Nanobody substitutions against an AraC/XylS-type helix-turn-helix protein

The target was an HTH araC/xylS-type domain-containing protein from Steroidobacteraceae.

Target sequence: MNQQMPFTAQIVPSVSSPPRPELPLWKSRRVKEYIDSNLDRPIRNSELADVARLSRSHFCRAFHNSTGNPPHEYIIRRRIERAQQLMRSTRTPLNQIALECGLVDQAHLARLFRRIVGVTPRAWRTAQVGTT

Starting nanobody, numbered sequentially along the chain: QVQLVESGGGLVRTGGSLRLSCAASGSILSINNVKWYRQAPGLQREWIATIATSGFTFYASSVEGRFTGSRENEETVYLYLNNLEPEDTAVYYCEVGIRGTRDSYWGQGTQVTVSS

A model of the two together, with the target as the first chain:
Amino acid sequence: MNQQMPFTAQIVPSVSSPPRPELPLWKSRRVKEYIDSNLDRPIRNSELADVARLSRSHFCRAFHNSTGNPPHEYIIRRRIERAQQLMRSTRTPLNQIALECGLVDQAHLARLFRRIVGVTPRAWRTAQVGTT
Amino acid sequence: QVQLVESGGGLVRTGGSLRLSCAASGSILSINNVKWYRQAPGLQREWIATIATSGFTFYASSVEGRFTGSRENEETVYLYLNNLEPEDTAVYYCEVGIRGTRDSYWGQGTQVTVSS
Repeated sequence: MNQQMPFTAQIVPSVSSPPRPELPLWKSRRVKEYIDSNLDRPIRNSELADVARLSRSHFCRAFHNSTGNPPHEYIIRRRIERAQQLMRSTRTPLNQIALECGLVDQAHLARLFRRIVGVTPRAWRTAQVGTT
Repeated sequence: QVQLVESGGGLVRTGGSLRLSCAASGSILSINNVKWYRQAPGLQREWIATIATSGFTFYASSVEGRFTGSRENEETVYLYLNNLEPEDTAVYYCEVGIRGTRDSYWGQGTQVTVSS
């Protein structure tokens, strides 16, 4: 909340009420872009903290406060979203999609996909046929 | 050992188009994702696109709708740059990451200059 008043010499006190630290928007964008550009590879929290120029512990708290997820969970959700794009847009087999999204194998994809989406990848992909 | 070669850069006017190429011998492009980055003077390198092995391409928001990636064959990938603006002036690089690792190969880059 910006409480700036352009008048005489009195500075309006900042009514700062953030209950917890957050990432500035420009740091958040840099971190998210780093994540999106590296989904097919291992990503460490130390790398993300370096991108944000913060300590690892500070970064993890601020990232969670800004995005609603810890970095690990955010990355998983982005990988599942990318898998969904590939399932919808291509005929690529699920085992290959898992590897392209930085997951270990098809079983790993299936476990995470069920947790996040609520159904198996195969069932979800079959249901997409009617929506293209 | 493995060499990636970007080409197709040049000087164009605002609103112009270019086609960049990324070439490598063997199968390295066909079995790995290919990524495009750019680096403008004084700025950090920016990811702009990932071309999956299937040919589907993921884009950074800064270029989505204007740039299109595609695979030509086992040894060549393209990036079509449309509606170029001066802010797109940069050296453009292709990169191939070895799947499941942090190892990658980079080209030397190709310069794109967009004049107003």

All structures and binding outcomes here are computed predictions, with no affinity measurements behind them.

Round 1 introduced N33H + E95Q, which was predicted to be strongly deleterious relative to the starting design, the initial reference. Binder Asn33 in CDR1 had hydrogen-bonded to target Asp40, and binder Glu95 in CDR3 had formed a salt bridge with target Arg41. Histidine changed the donor's geometry and glutamine removed the charge. Either could have loosened the hold on this target loop, and no reliable pose emerged.

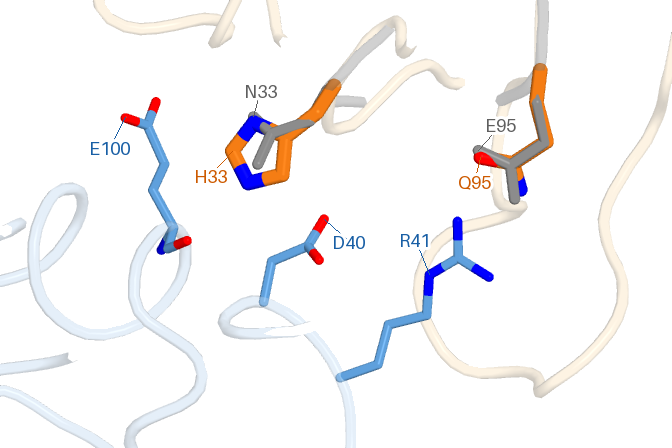
N33H + E95Q overlaid on the reference pose near target Asp40, Arg41 and Glu100, with old side chains gray, new ones orange and target residues blue. These views use one predicted model apiece and draw its polar contacts as dashes; the discussion ignores those that don't recur across predictions.

With F56K + R99K in round 2, the modelled interaction became much weaker. Binder Phe56 in CDR2 had rested on target Gln85, Leu86 and Ser89, while binder Arg99 in CDR3 lay against target Leu99. The variant could not be placed confidently. A flexible, charged lysine was probably a poor replacement for a ring covering an uncharged helical patch, though the change at 99 may also have mattered.

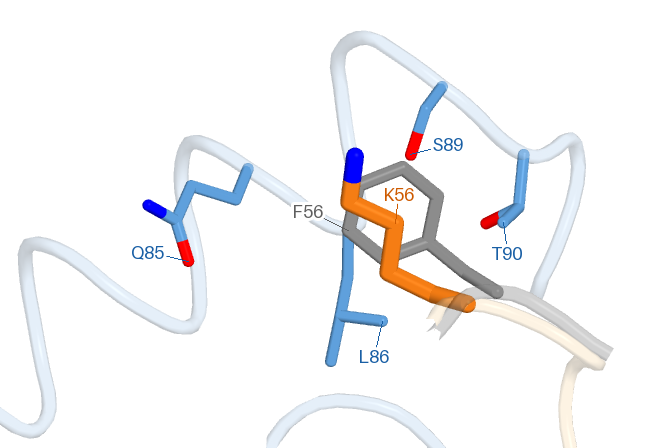
F56K beside target Gln85, Leu86, Ser89 and Thr90.

Round 3, N33K + F58H, produced a far poorer predicted binder with no dependable pose. Lysine might have complemented target Asp40, but was much longer than the asparagine bonded there. Histidine offered less nonpolar surface than binder Phe58, a CDR2 residue that had covered target Arg82, Gln85 and Leu86.

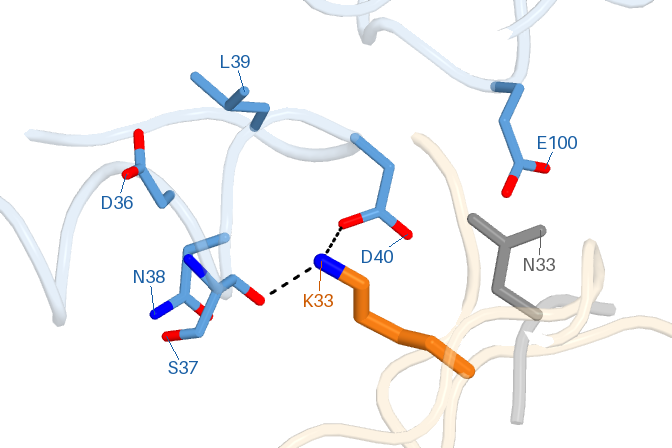
N33K near target Asp36, Ser37, Asn38, Leu39, Asp40 and Glu100.

T53N + E95Y, in round 4, was predicted to impair binding severely. Binder Thr53 in CDR2 had hydrogen-bonded to target Gln96 and Glu100, reaching the latter through its backbone too. Asparagine may not have reproduced that geometry, and tyrosine could not supply the salt bridge to target Arg41. The pose became uncertain.

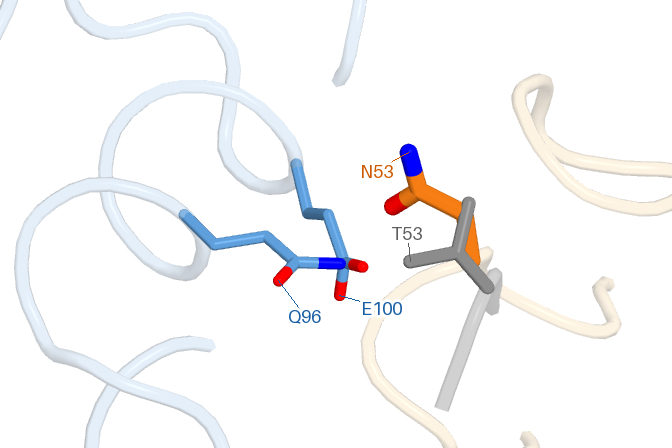
T53N overlaid on the reference pose beside target Gln96 and Glu100.

Round 5 tested A52D + S54N, and the model found the variant much less likely to bind. In CDR2, Ala52 had only grazed target Glu100, and Ser54 had lightly touched target Leu86, Thr90, Thr92 and Glu100. Placing an aspartate beside a glutamate could have caused repulsion, but there was no trustworthy pose to confirm it.

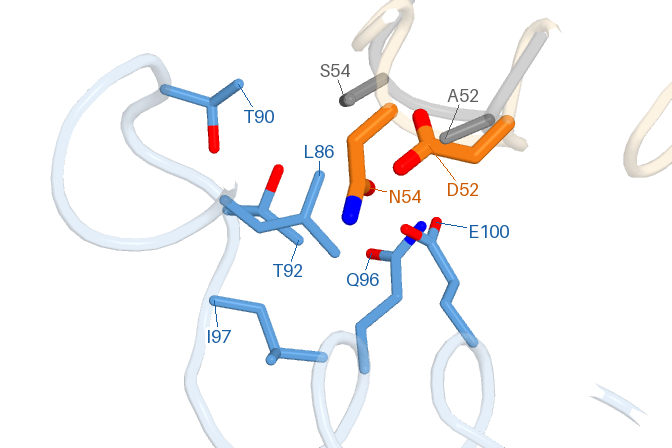
A52D + S54N overlaid on the reference pose near target Leu86, Thr90, Thr92, Gln96, Ile97 and Glu100.

In round 6, F56L + S104G was predicted to be deleterious, and its placement was uncertain. Leucine stayed hydrophobic but lacked the flat face that binder Phe56 had laid on target Gln85, Leu86 and Ser89. Binder Ser104 had only brushed target Arg41, although glycine there may have made CDR3 more flexible.

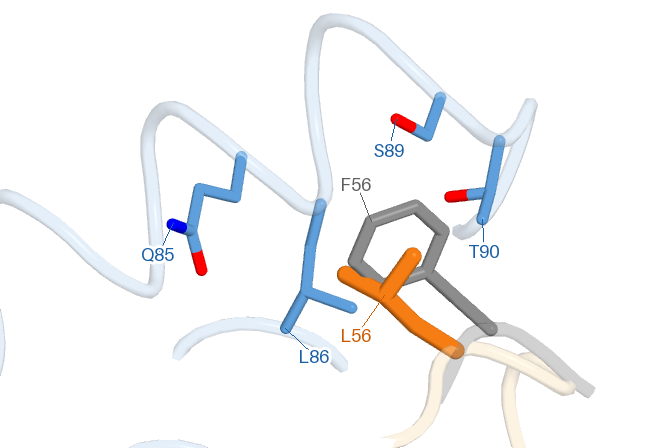
F56L beside target Gln85, Leu86, Ser89 and Thr90.

Round 7 brought T101S + D103A, which was predicted to improve binding and became the reference. Binder Thr101 had skimmed target Arg41 and Pro42, whereas Ser101 made no lasting contact, nor did either residue at 103. Elsewhere, binder Asn33 gained a hydrogen bond to the backbone of target Glu100, and binder Thr53 packed against that glutamate. The benefit therefore seemed indirect, perhaps from CDR3 settling differently.

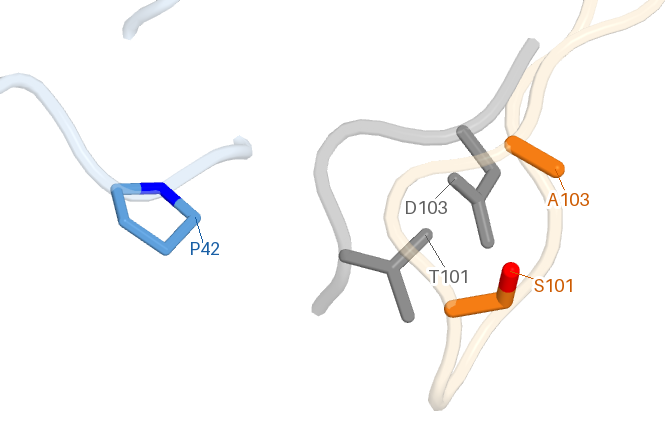
T101S + D103A near target Pro42.

G97N alone, in round 8, gave a poorer predicted binder. Gly97 in CDR3 had scarcely met target Arg41, while Asn97 both packed against it and hydrogen-bonded to it. However, binder Asn33 lost its bond to the target Glu100 backbone, and binder Arg99 came off target Leu99. Making room for a side chain apparently cost more than the new contacts returned.

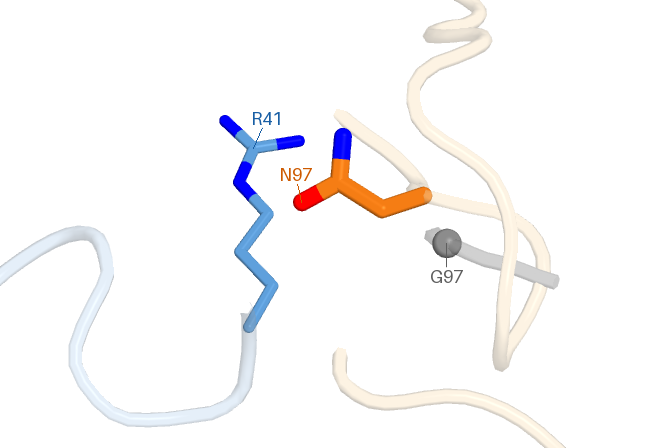
G97N beside target Arg41.

The modelled interaction weakened sharply in round 9 with T53S + R102Y, and no convincing pose remained. Serine kept the hydroxyl with which binder Thr53 bonded to target Glu100, but lacked the methyl that probably aided packing. Binder Arg102 only brushed target Pro42 in this reference, so its contacts said little about the tyrosine's effect.

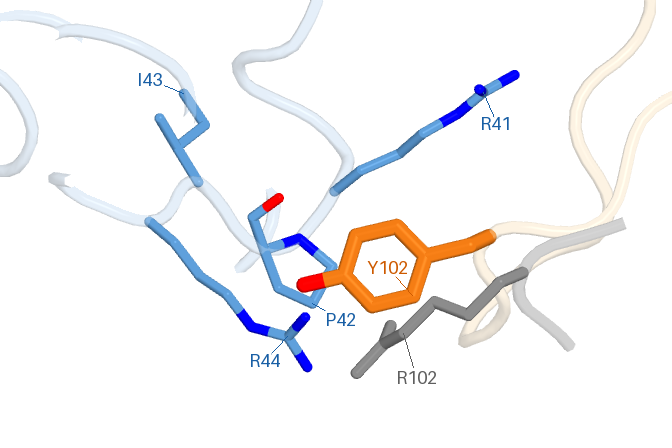
R102Y overlaid on the reference pose near target Arg41, Pro42, Ile43 and Arg44.

Round 10, N33Y + T53S, was also predicted to be highly deleterious, with an unresolved pose. Binder Asn33 had linked target Asp40 to the backbone of Glu100, a job for which tyrosine was probably too bulky. Serine again trimmed the side chain lying against target Glu100, and the two effects could not be separated.

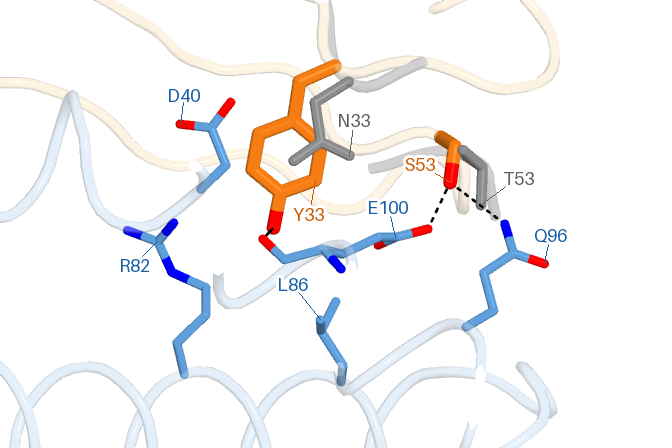
N33Y + T53S near target Asp40, Arg82, Leu86, Gln96 and Glu100.

After F56Y + F58H in round 11, the nanobody was far less likely to bind, by the model, and could not be positioned reliably. The two phenylalanines had together covered target Arg82, Gln85, Leu86, Ser89 and Thr90. Both replacements kept a ring but added polarity, which may have suited the surface around Leu86 poorly.

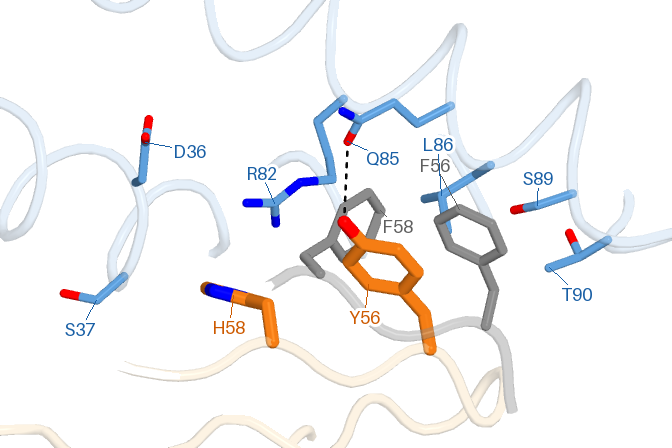
F56Y + F58H near target Asp36, Ser37, Arg82, Gln85, Leu86, Ser89 and Thr90.

Round 12 combined F58V + R102K and was predicted to impair binding greatly, leaving no credible pose. Valine was probably too short to span target Arg82, Gln85 and Leu86 as binder Phe58 had. Lysine preserved the charge at 102, where contact with target Pro42 had been slight, so lost packing at 58 seemed the likelier cause.

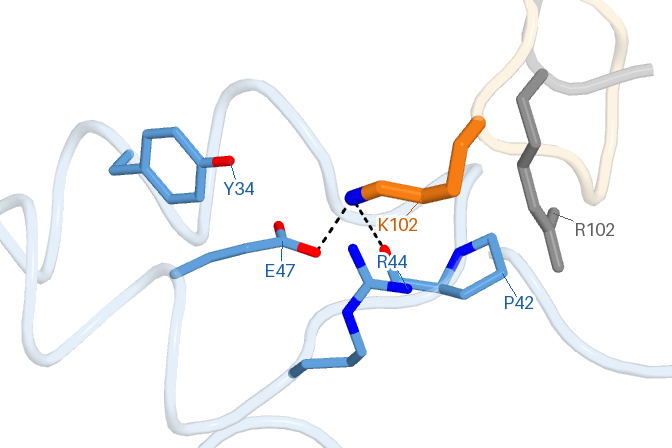
R102K near target Tyr34, Pro42, Arg44 and Glu47.

G97E, in round 13, made a much poorer predicted binder whose pose was uncertain. Target Arg41, which binder Gly97 had just touched, might have welcomed a glutamate, but target Asp40 was adjacent. Together with G97N, this suggested that space or backbone freedom mattered more here than a partner for the arginine.

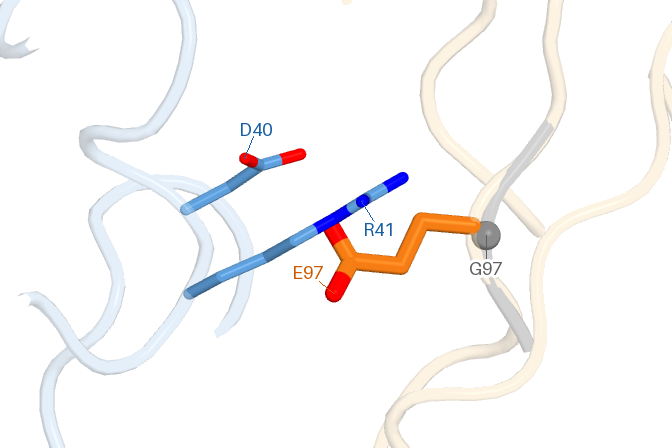
G97E overlaid on the reference pose beside target Asp40 and Arg41.

Round 14 tried A52P, which was predicted to be beneficial and was carried forward. Like the alanine, binder Pro52 only grazed target Leu86 and Glu100, so the contacts did not explain the gain. Proline may have steadied CDR2.

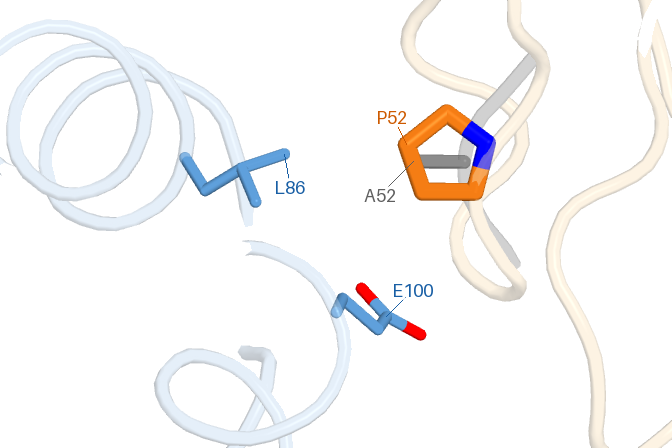
A52P beside target Leu86 and Glu100.

With P52Y + F58Y in round 15, the modelled interaction grew stronger, and this variant became the reference. Where proline had hardly touched the target, binder Tyr52 packed against Arg82, Leu86 and Glu100 and hydrogen-bonded to Arg82. Binder Tyr58 kept target Arg82 and Gln85, exchanged Leu86 for Asp36, and added a hydrogen bond to Arg78. Each tyrosine offered a ring for packing and a hydroxyl suited to an arginine. Together they apparently outweighed the loss of two backbone-mediated bonds from binder Asn33 and Thr53 to target Glu100.

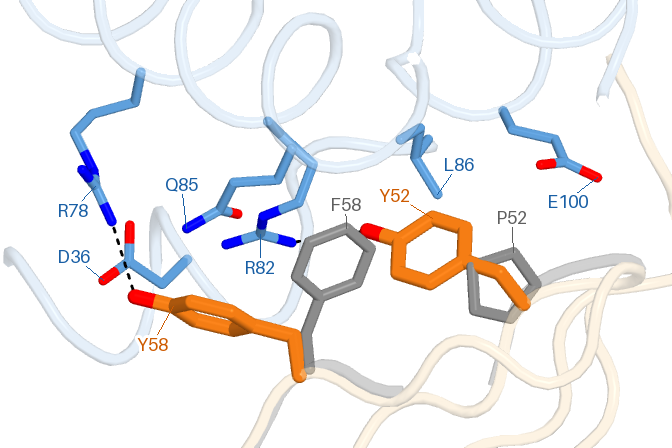
P52Y + F58Y among target Asp36, Arg78, Arg82, Gln85, Leu86 and Glu100.

Round 16, Y52T + G97P, was predicted to be strongly deleterious. Binder Thr52 gave up target Arg82 and Leu86 and barely reached Glu100, while binder Pro97 packed against target Arg41. Binder Ser54 gained contacts with target Thr92 and Glu100, but binder Thr53 lost its packing on Glu100 and framework Trp47 left target Glu33. Removing the ring and restricting CDR3 could both have contributed.

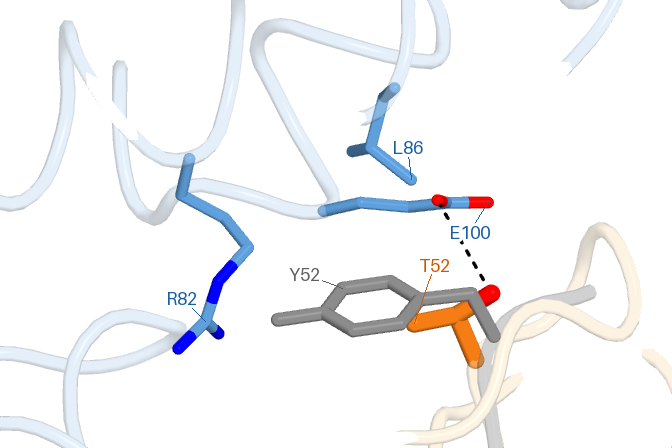
Y52T beside target Arg82, Leu86 and Glu100.

Y52N + R99Y, in round 17, was much less likely to bind, by the model. Binder Asn52 hydrogen-bonded to target Glu100 but lost the tyrosine's packing and its bond to Arg82, and binder Tyr58 let go of target Asp36 and Arg78. Binder Tyr99 kept target Leu99, added packing on Glu100 and bonded to Gln96, while the backbone of binder Ser61 bonded to target Glu33. These gains evidently did not compensate for the disturbed aromatic pair.

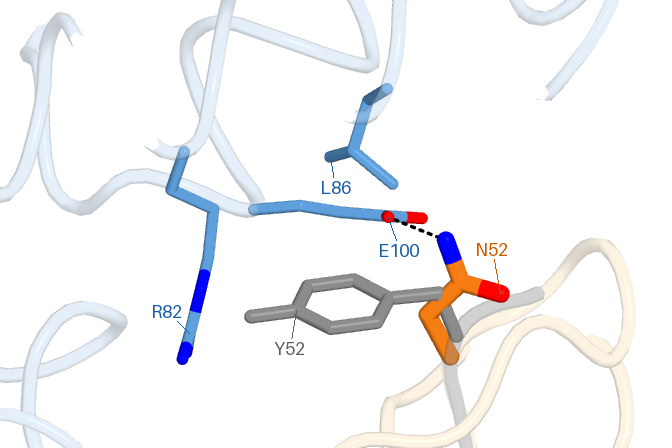
Y52N beside target Arg82, Leu86 and Glu100.

The best design was the round 15 variant, carrying A52Y + F58Y + T101S + D103A. It was a far better predicted binder than the starting nanobody, with a confidently modelled interface.

Final sequence: QVQLVESGGGLVRTGGSLRLSCAASGSILSINNVKWYRQAPGLQREWIATIYTSGFTYYASSVEGRFTGSRENEETVYLYLNNLEPEDTAVYYCEVGIRGSRASYWGQGTQVTVSS

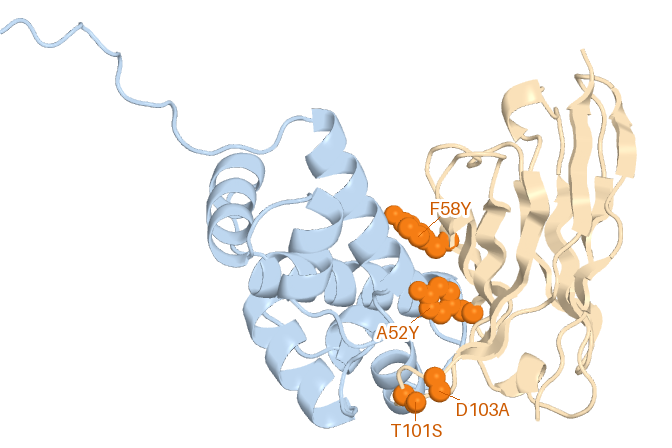
The final complex, with the target pale blue, the binder pale orange and side chains that differ from the start as orange spheres.

Overall, the predictions favored aromatic CDR2 side chains over the target helix bearing Arg82, Gln85 and Leu86: phenylalanine at binder position 56, and tyrosines at 52 and 58 bonding to target Arg82 and Arg78. They also favored keeping binder Thr53 against target Gln96 and Glu100, and binder Arg99 on target Leu99. The charged target loop was served by a compact amide and complementary charges, with binder Asn33 and Lys35 meeting Asp40 and binder Glu95 meeting Arg41. Binder Arg102 paired with target Glu47 in the final model, and framework Trp47 rested on target Glu33 and Ser37.

The predictions argued against shrinking the CDR2 rings, placing an acid at 52, enlarging Asn33 or neutralizing Glu95, although all of that evidence came from paired substitutions. Single substitutions gave clearer support for keeping glycine at 97, where even added contacts with target Arg41 came with weaker predicted binding.